Side-chain replacements in an antibody Fv modelled against a bacterial DUF3010 domain-containing protein

Target, the DUF3010 domain-containing protein or one domain of it: MPKVCGIELKGSEAILAIIDADGNGQQYINIEPRKIKIGDDESTNAVLSFYESFKSYVTNNHIEVVVVKKRKKNGSMSGGGVSFKLEALIQLNGTAEVVFVSGQGIAASHKKDNFELPEGINKYQEAAFMSACLYLRKNKGALYL

Starting Fv: VH: QVQLVQSGAEVKKPGASVKVSCKASGYTFTDYRMHWVRQAPGQGLEYMGWINPGSGRTNYAQKFQGRVTMTRDTSISTVYMEVRRLRSDDTAVYYCATALGDERVWGQGTLVTVSS VL: DIVMTQSPSSLSASVGDRVTITCRASQNIRNDLHWYQHEPGKAPKLLIYAASSLQGGVTSRFSGSGSGTDFTLTISTLQPEDFATYYCLQVYSSISTFGGGTKVDIK

All structures and binding outcomes here are predictions, with no affinity measurements behind them. The prefixes H: and L: mark the binder's heavy and light chains, and unprefixed residues belong to the target. Numbering is sequential along each chain.

The site includes both ends of the target sequence. L145 lies between the antibody chains, against H:H35, H:A97, H:R104, H:W106 and L:L89, while the heavy chain hydrogen-bonds to the backbone of G141–L143. H:R33 forms a salt bridge with E64, and CDR-H2 meets T95 and the strand residue E97. The light chain covers M1, D20, G23 and N24. Each variant is made from and compared with the running best, initially the starting Fv.

(1) L:S94→I in CDR-L3 is predicted to leave binding about the same. Serine only grazes E64 and Y144, whereas isoleucine rests against E64. L:H34 gains a hydrogen bond to the L145 backbone, but H:R33 loses its backbone bond to A142, so the changes may cancel. The starting Fv remains the running best.

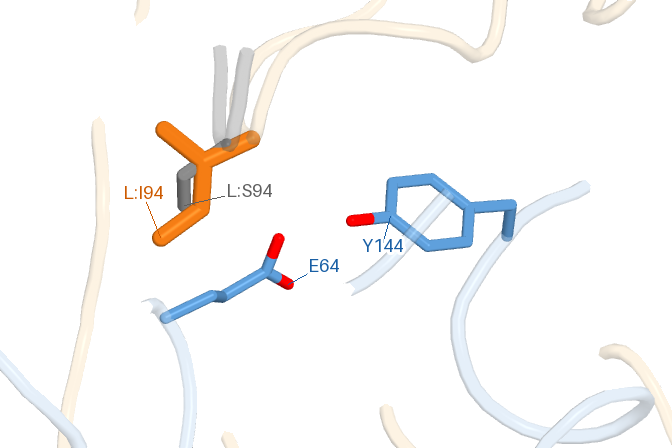
L:S94→I near E64 and Y144, with the old side chain gray, the new one orange and target residues blue. Here and below, any dashes link polar atoms that lie close in one sampled model; the text goes by what most predictions agree on, which may be fewer bonds.

(2) H:R57→F in CDR-H2 is predicted to strengthen binding greatly. Arginine hydrogen-bonds to the T95 backbone and leans on E97; phenylalanine gives up that bond and lies across A96 and E97. H:N52 and L:S94 settle against E97 and E64 respectively, and H:S55 gains a hydrogen bond to E97, while L:S53 loses its bond to N24. A rigid, flat ring probably fits this junction of loop and strand better than a flexible, charged chain. The replacement is carried forward.

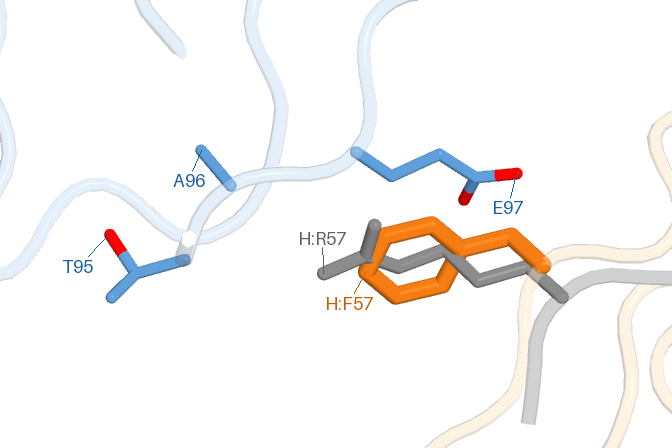
H:R57→F beside T95, A96 and E97.

(3) Combining H:F57→R with L:S93→N is predicted to weaken binding sharply. Arginine recovers its T95 bond but leaves A96, and the asparagine only skims E64 and Y144. H:R33 loses its E64 salt bridge and H:H35 its bond to L143. Given variant 2, removal of the ring is the likely cause, although the asparagine is not tested alone. Neither replacement is kept.

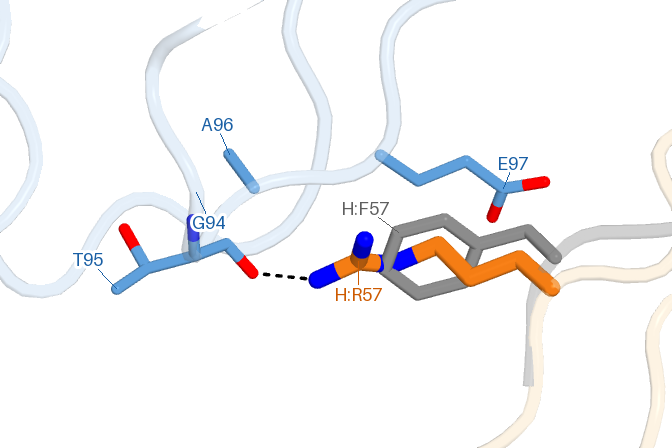
H:F57→R with target residues G94 through E97.

(4) H:Y32→I with H:H35→R, both in CDR-H1, is predicted to weaken binding greatly. Isoleucine loses the tyrosine's contact with A142. Arginine bonds to the A142 and L143 backbone and still touches L145, but lacks the histidine's contact with Y144. H:R33 switches from E64 to E97, and the backbone bonds from H:R33 to A142 and H:G101 to G141 disappear. Either replacement could be unsettling the target's tail, and both are dropped.

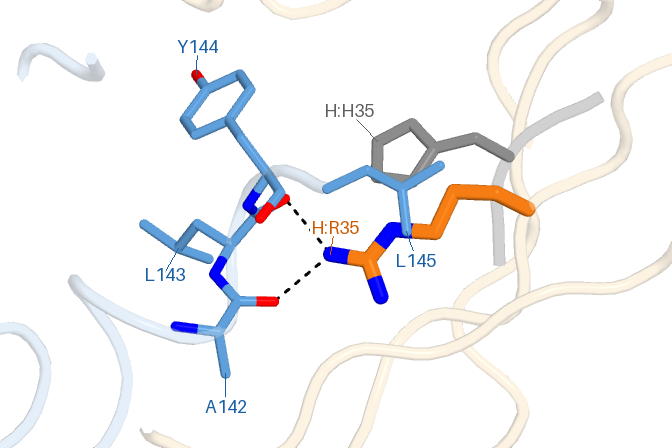
H:H35→R with A142, L143, Y144 and L145.

(5) For H:R33→Y, the prediction is much weaker binding. Arginine pairs with E64 and holds A142 and L143 through hydrogen bonds. Tyrosine still touches L143 but bonds to E97 and Y135 instead, while H:H35 and H:G101 lose their bonds to the tail. The long, cationic side chain appears to help position this whole segment, so arginine stays.

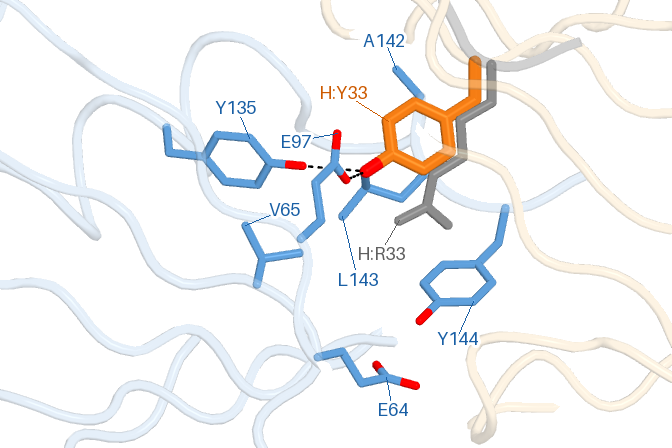
H:R33→Y among target residues including E64, E97, Y135, A142 and L143.

(6) H:N52→S in CDR-H2 is predicted to strengthen binding. Serine keeps the hydrogen bond to E97 without pressing against it as asparagine does, and H:R104 gains a bond to the L145 backbone. A smaller donor may reach the carboxylate with less crowding. This variant becomes the running best.

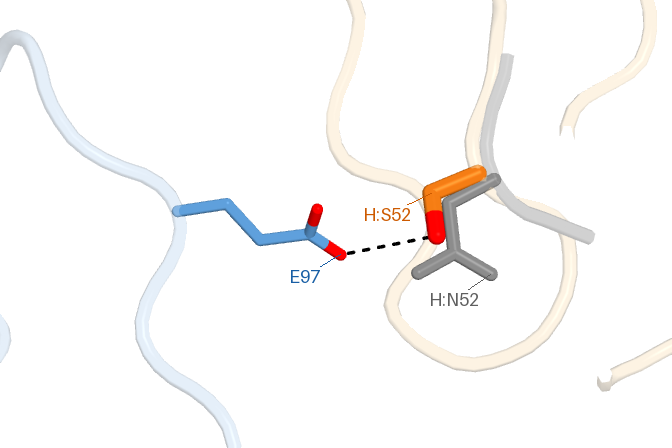
H:N52→S beside E97.

(7) L:S94→I, repeated on the new background, leaves predicted binding essentially unchanged. Here serine both touches and hydrogen-bonds to E64, and isoleucine keeps only the contact. L:R30 and L:D32 come to rest on D22, perhaps offsetting the lost bond. The variant is not adopted.

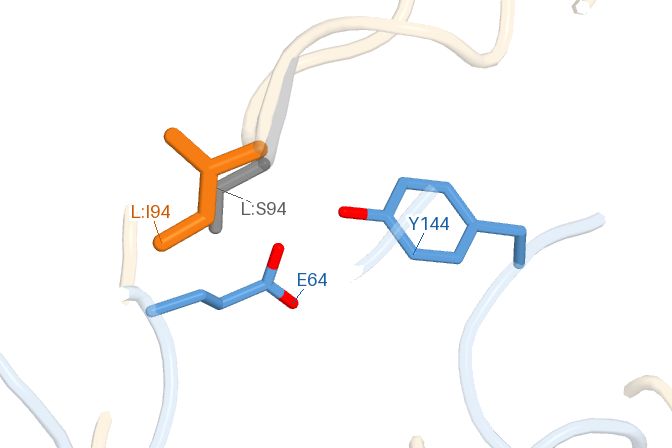
L:S94→I with E64 and Y144.

(8) L:S93→Q is predicted to make little difference to binding. Serine sits at the fringe of Y144, and the longer, neutral glutamine only brushes M1 and Y144. H:R104 loses its bond to L145 at no evident cost. The running best stands.

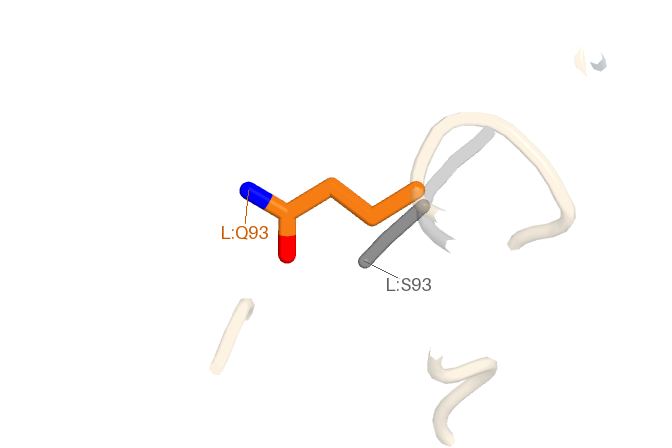
L:S93→Q, with no target residue near enough to be drawn.

(9) With L:S93→R, predicted binding stays level. Unlike serine, arginine reaches D20 for a salt bridge, bonds to the M1 backbone and touches E64. It also approaches the positive charge of K3, and H:R33 loses its salt bridge with E64. These gains and costs may balance, and the variant is set aside.

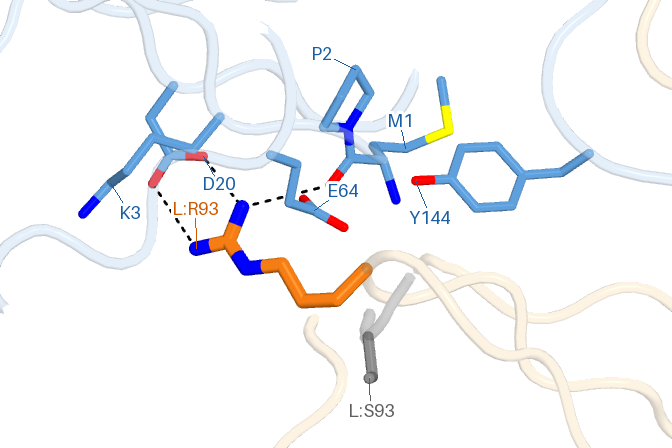
L:S93→R with M1, P2, K3, D20, E64 and Y144.

(10) Together, L:S93→R and L:S94→I are predicted to strengthen binding. Arginine pairs with D20 and lies along K3 despite their like charges. Isoleucine loses the serine's bond to E64 but stays against that residue, and its backbone bonds to Y144. L:R30 and L:D32 gain contact with D22, and this time H:R33 keeps its salt bridge. Neither replacement helps alone on this background, which suggests that they jointly favor a better-fitting CDR-L3 conformation. Both are carried forward.

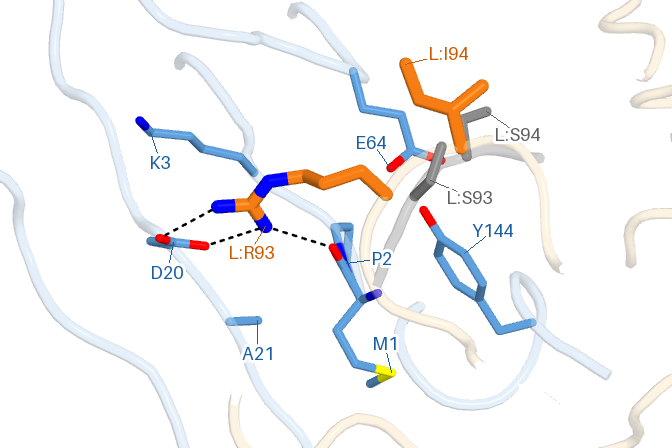
L:S93→R and L:S94→I with target residues including K3, D20, E64 and Y144.

(11) H:S55→P in CDR-H2 is predicted to weaken binding. Proline touches E97 but cannot donate the hydrogen bond that serine provides. Nonpolar contact seems a poor substitute beside this carboxylate, and serine is retained.

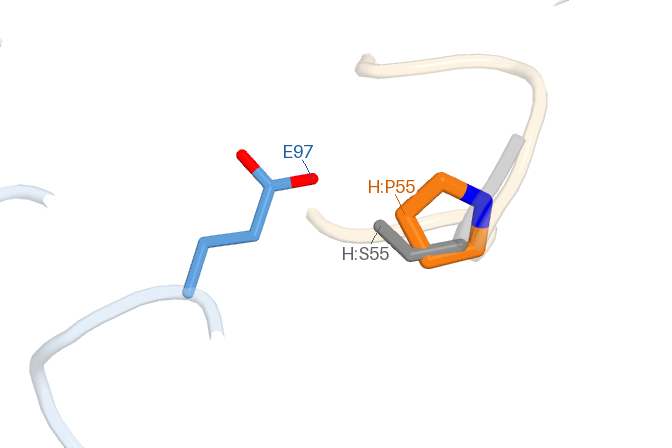
H:S55→P beside E97.

(12) Pairing H:S55→A with H:F57→L gives weaker predicted binding. Alanine loses the E97 hydrogen bond and makes no lasting contact. Leucine reaches only E97, whereas the ring in the running best spans T95–E97. L:R93 also slips away from K3. Both the missing hydroxyl and the reduced coverage plausibly matter, but their shares cannot be separated. The pair is discarded.

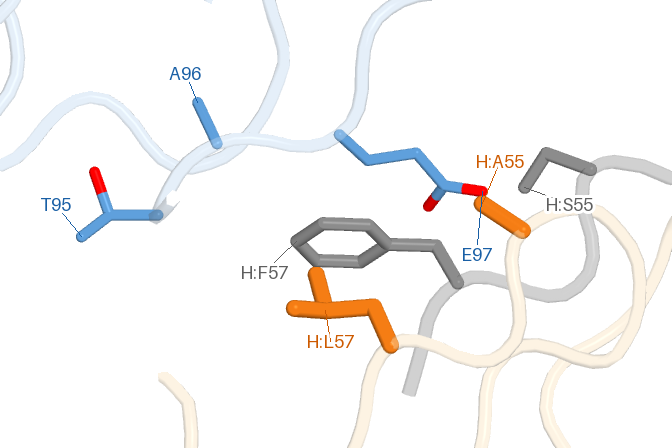
H:S55→A and H:F57→L with T95, A96 and E97.

(13) H:L100→W in CDR-H3 is predicted to have no clear effect on binding. Leucine is only marginally in contact with G141, and tryptophan finds no stable partner, so the added bulk appears unused. Hydrogen bonds from H:R33 to L143 and H:G101 to G141 are lost; the contacts do not explain why this is tolerated. Leucine stays.

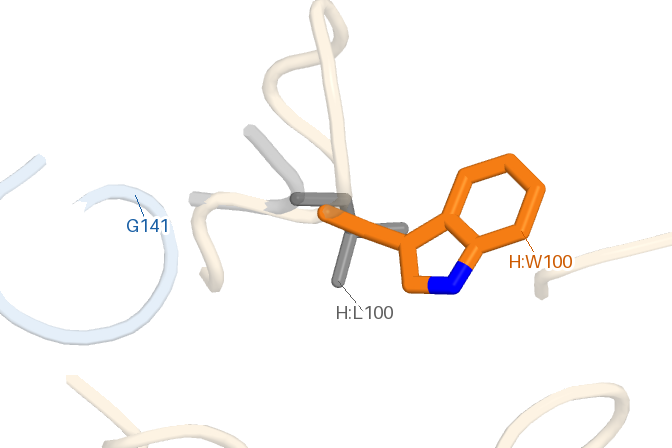
H:L100→W near G141.

(14) H:A97→F with H:L100→N is predicted to weaken binding severely. Phenylalanine touches L145, as alanine does, while asparagine makes no lasting contact. H:R33 turns from E64 to E97 and loses its hydrogen bonds to A142 and L143. A large ring may crowd L145 and shift the tail, although an effect of the asparagine cannot be excluded. Neither is kept.

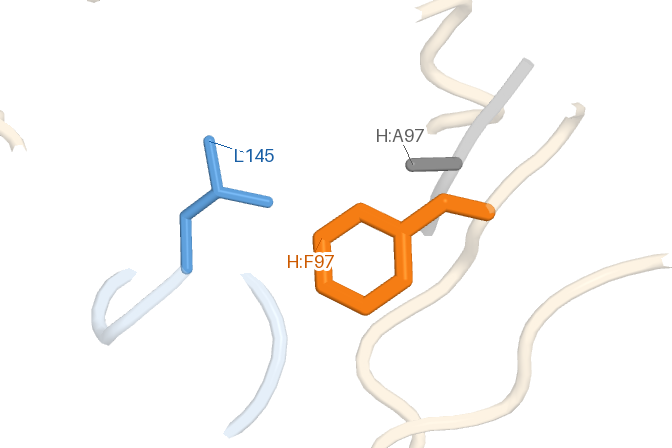
H:A97→F beside L145.

(15) For H:W50→K in CDR-H2, a large weakening of binding is predicted. Tryptophan makes only glancing contact with E64 and E97. Lysine bonds to the L143 backbone, while H:R33 loses its bonds to A142 and L143 and again moves from E64 to E97. The tryptophan may brace H:R33, or the added positive charge may displace it. The running best is unchanged.

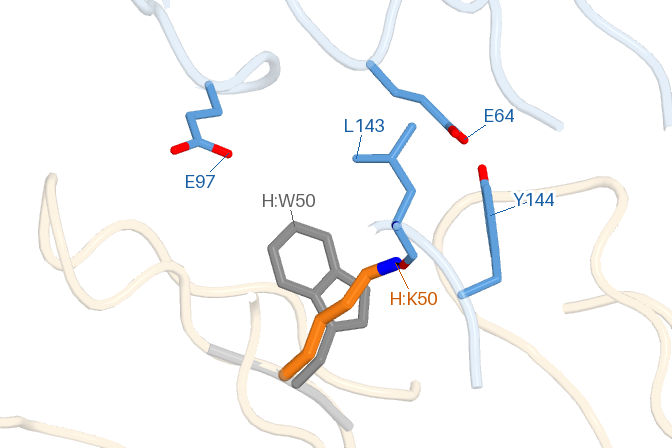
H:W50→K with E64, E97, L143 and Y144.

(16) H:F57→Y with L:V91→Y is predicted to bind about as well as the running best. H:Y57 preserves the ring's coverage of T95–E97 and adds a bond to the T95 backbone. L:Y91 keeps the valine's backbone bond to M1 and contact with Y144, and also lies against M1 and L143. H:R104 gains bonds to the tail, but H:R33 loses interactions with E64, A142 and L143. The exchange appears even, and neither replacement is adopted.

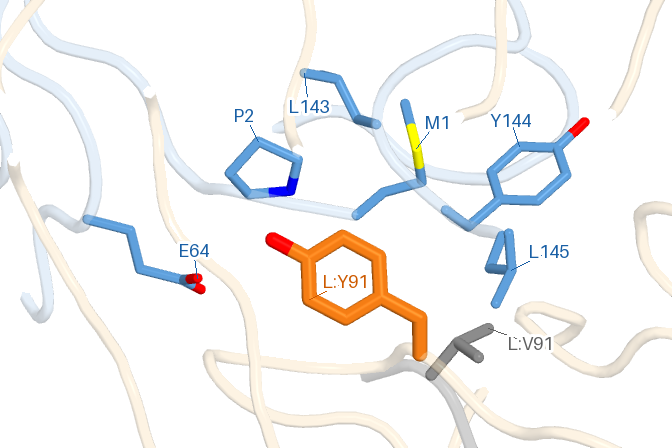
L:V91→Y with M1, P2, E64 and L143–L145.

(17) H:S55→G is predicted to weaken binding. Glycine loses the serine's hydrogen bond to E97, and H:S52 loses its own as well. H:R33 releases the A142 backbone, and new tail contacts from H:A99, H:R104 and L:Y36 apparently do not compensate. With the proline and alanine variants, this points to a role for the H:S55 hydroxyl. Serine is retained.

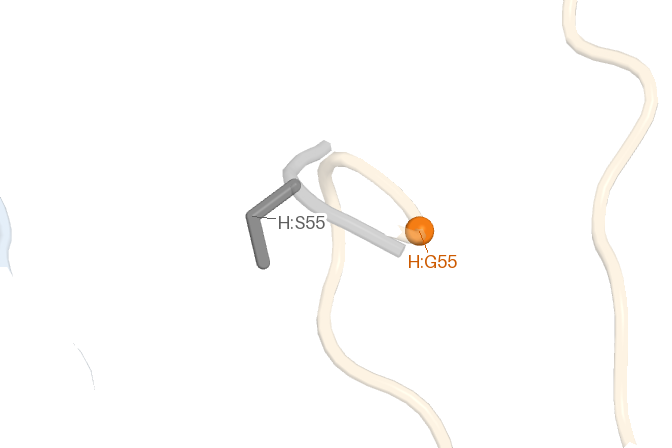
H:S55→G, with the old binder overlaid on the new pose and no target residue near enough to be drawn.

The overall best is variant 10, which carries H:N52→S, H:R57→F, L:S93→R and L:S94→I. It is predicted to bind much more strongly than the starting Fv, and its interface is modelled with confidence.

Final Fv: VH: QVQLVQSGAEVKKPGASVKVSCKASGYTFTDYRMHWVRQAPGQGLEYMGWISPGSGFTNYAQKFQGRVTMTRDTSISTVYMEVRRLRSDDTAVYYCATALGDERVWGQGTLVTVSS VL: DIVMTQSPSSLSASVGDRVTITCRASQNIRNDLHWYQHEPGKAPKLLIYAASSLQGGVTSRFSGSGSGTDFTLTISTLQPEDFATYYCLQVYRIISTFGGGTKVDIK

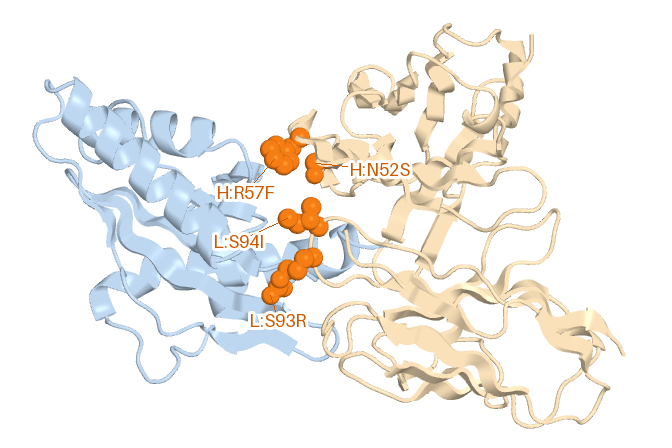
The final complex, with the target pale blue, the binder pale orange and side chains that differ from the start shown as orange spheres.

The predictions favor a binder that cradles the target's G141–L145 tail and engages the acidic residues around it. At T95–E97 they favor an aromatic ring at H:57 and small hydroxyl donors at H:52 and H:55. Along the tail they favor keeping H:R33 directed toward E64, with H:Y32, H:H35, H:W50 and the small H:A97 in place, although only H:R33 and H:W50 are tested singly. In CDR-L3 they favor arginine at L:93, reaching D20, in combination with isoleucine at L:94, while the loop's backbone holds M1.

The predictions argue against removing the H:55 hydroxyl or the H:57 ring, placing tyrosine at H:33 or lysine at H:50 and, less certainly, adding bulk beside L145. Loss of the E64 salt bridge is sometimes tolerated, but every variant that redirects H:R33 to E97 is predicted to bind much more weakly.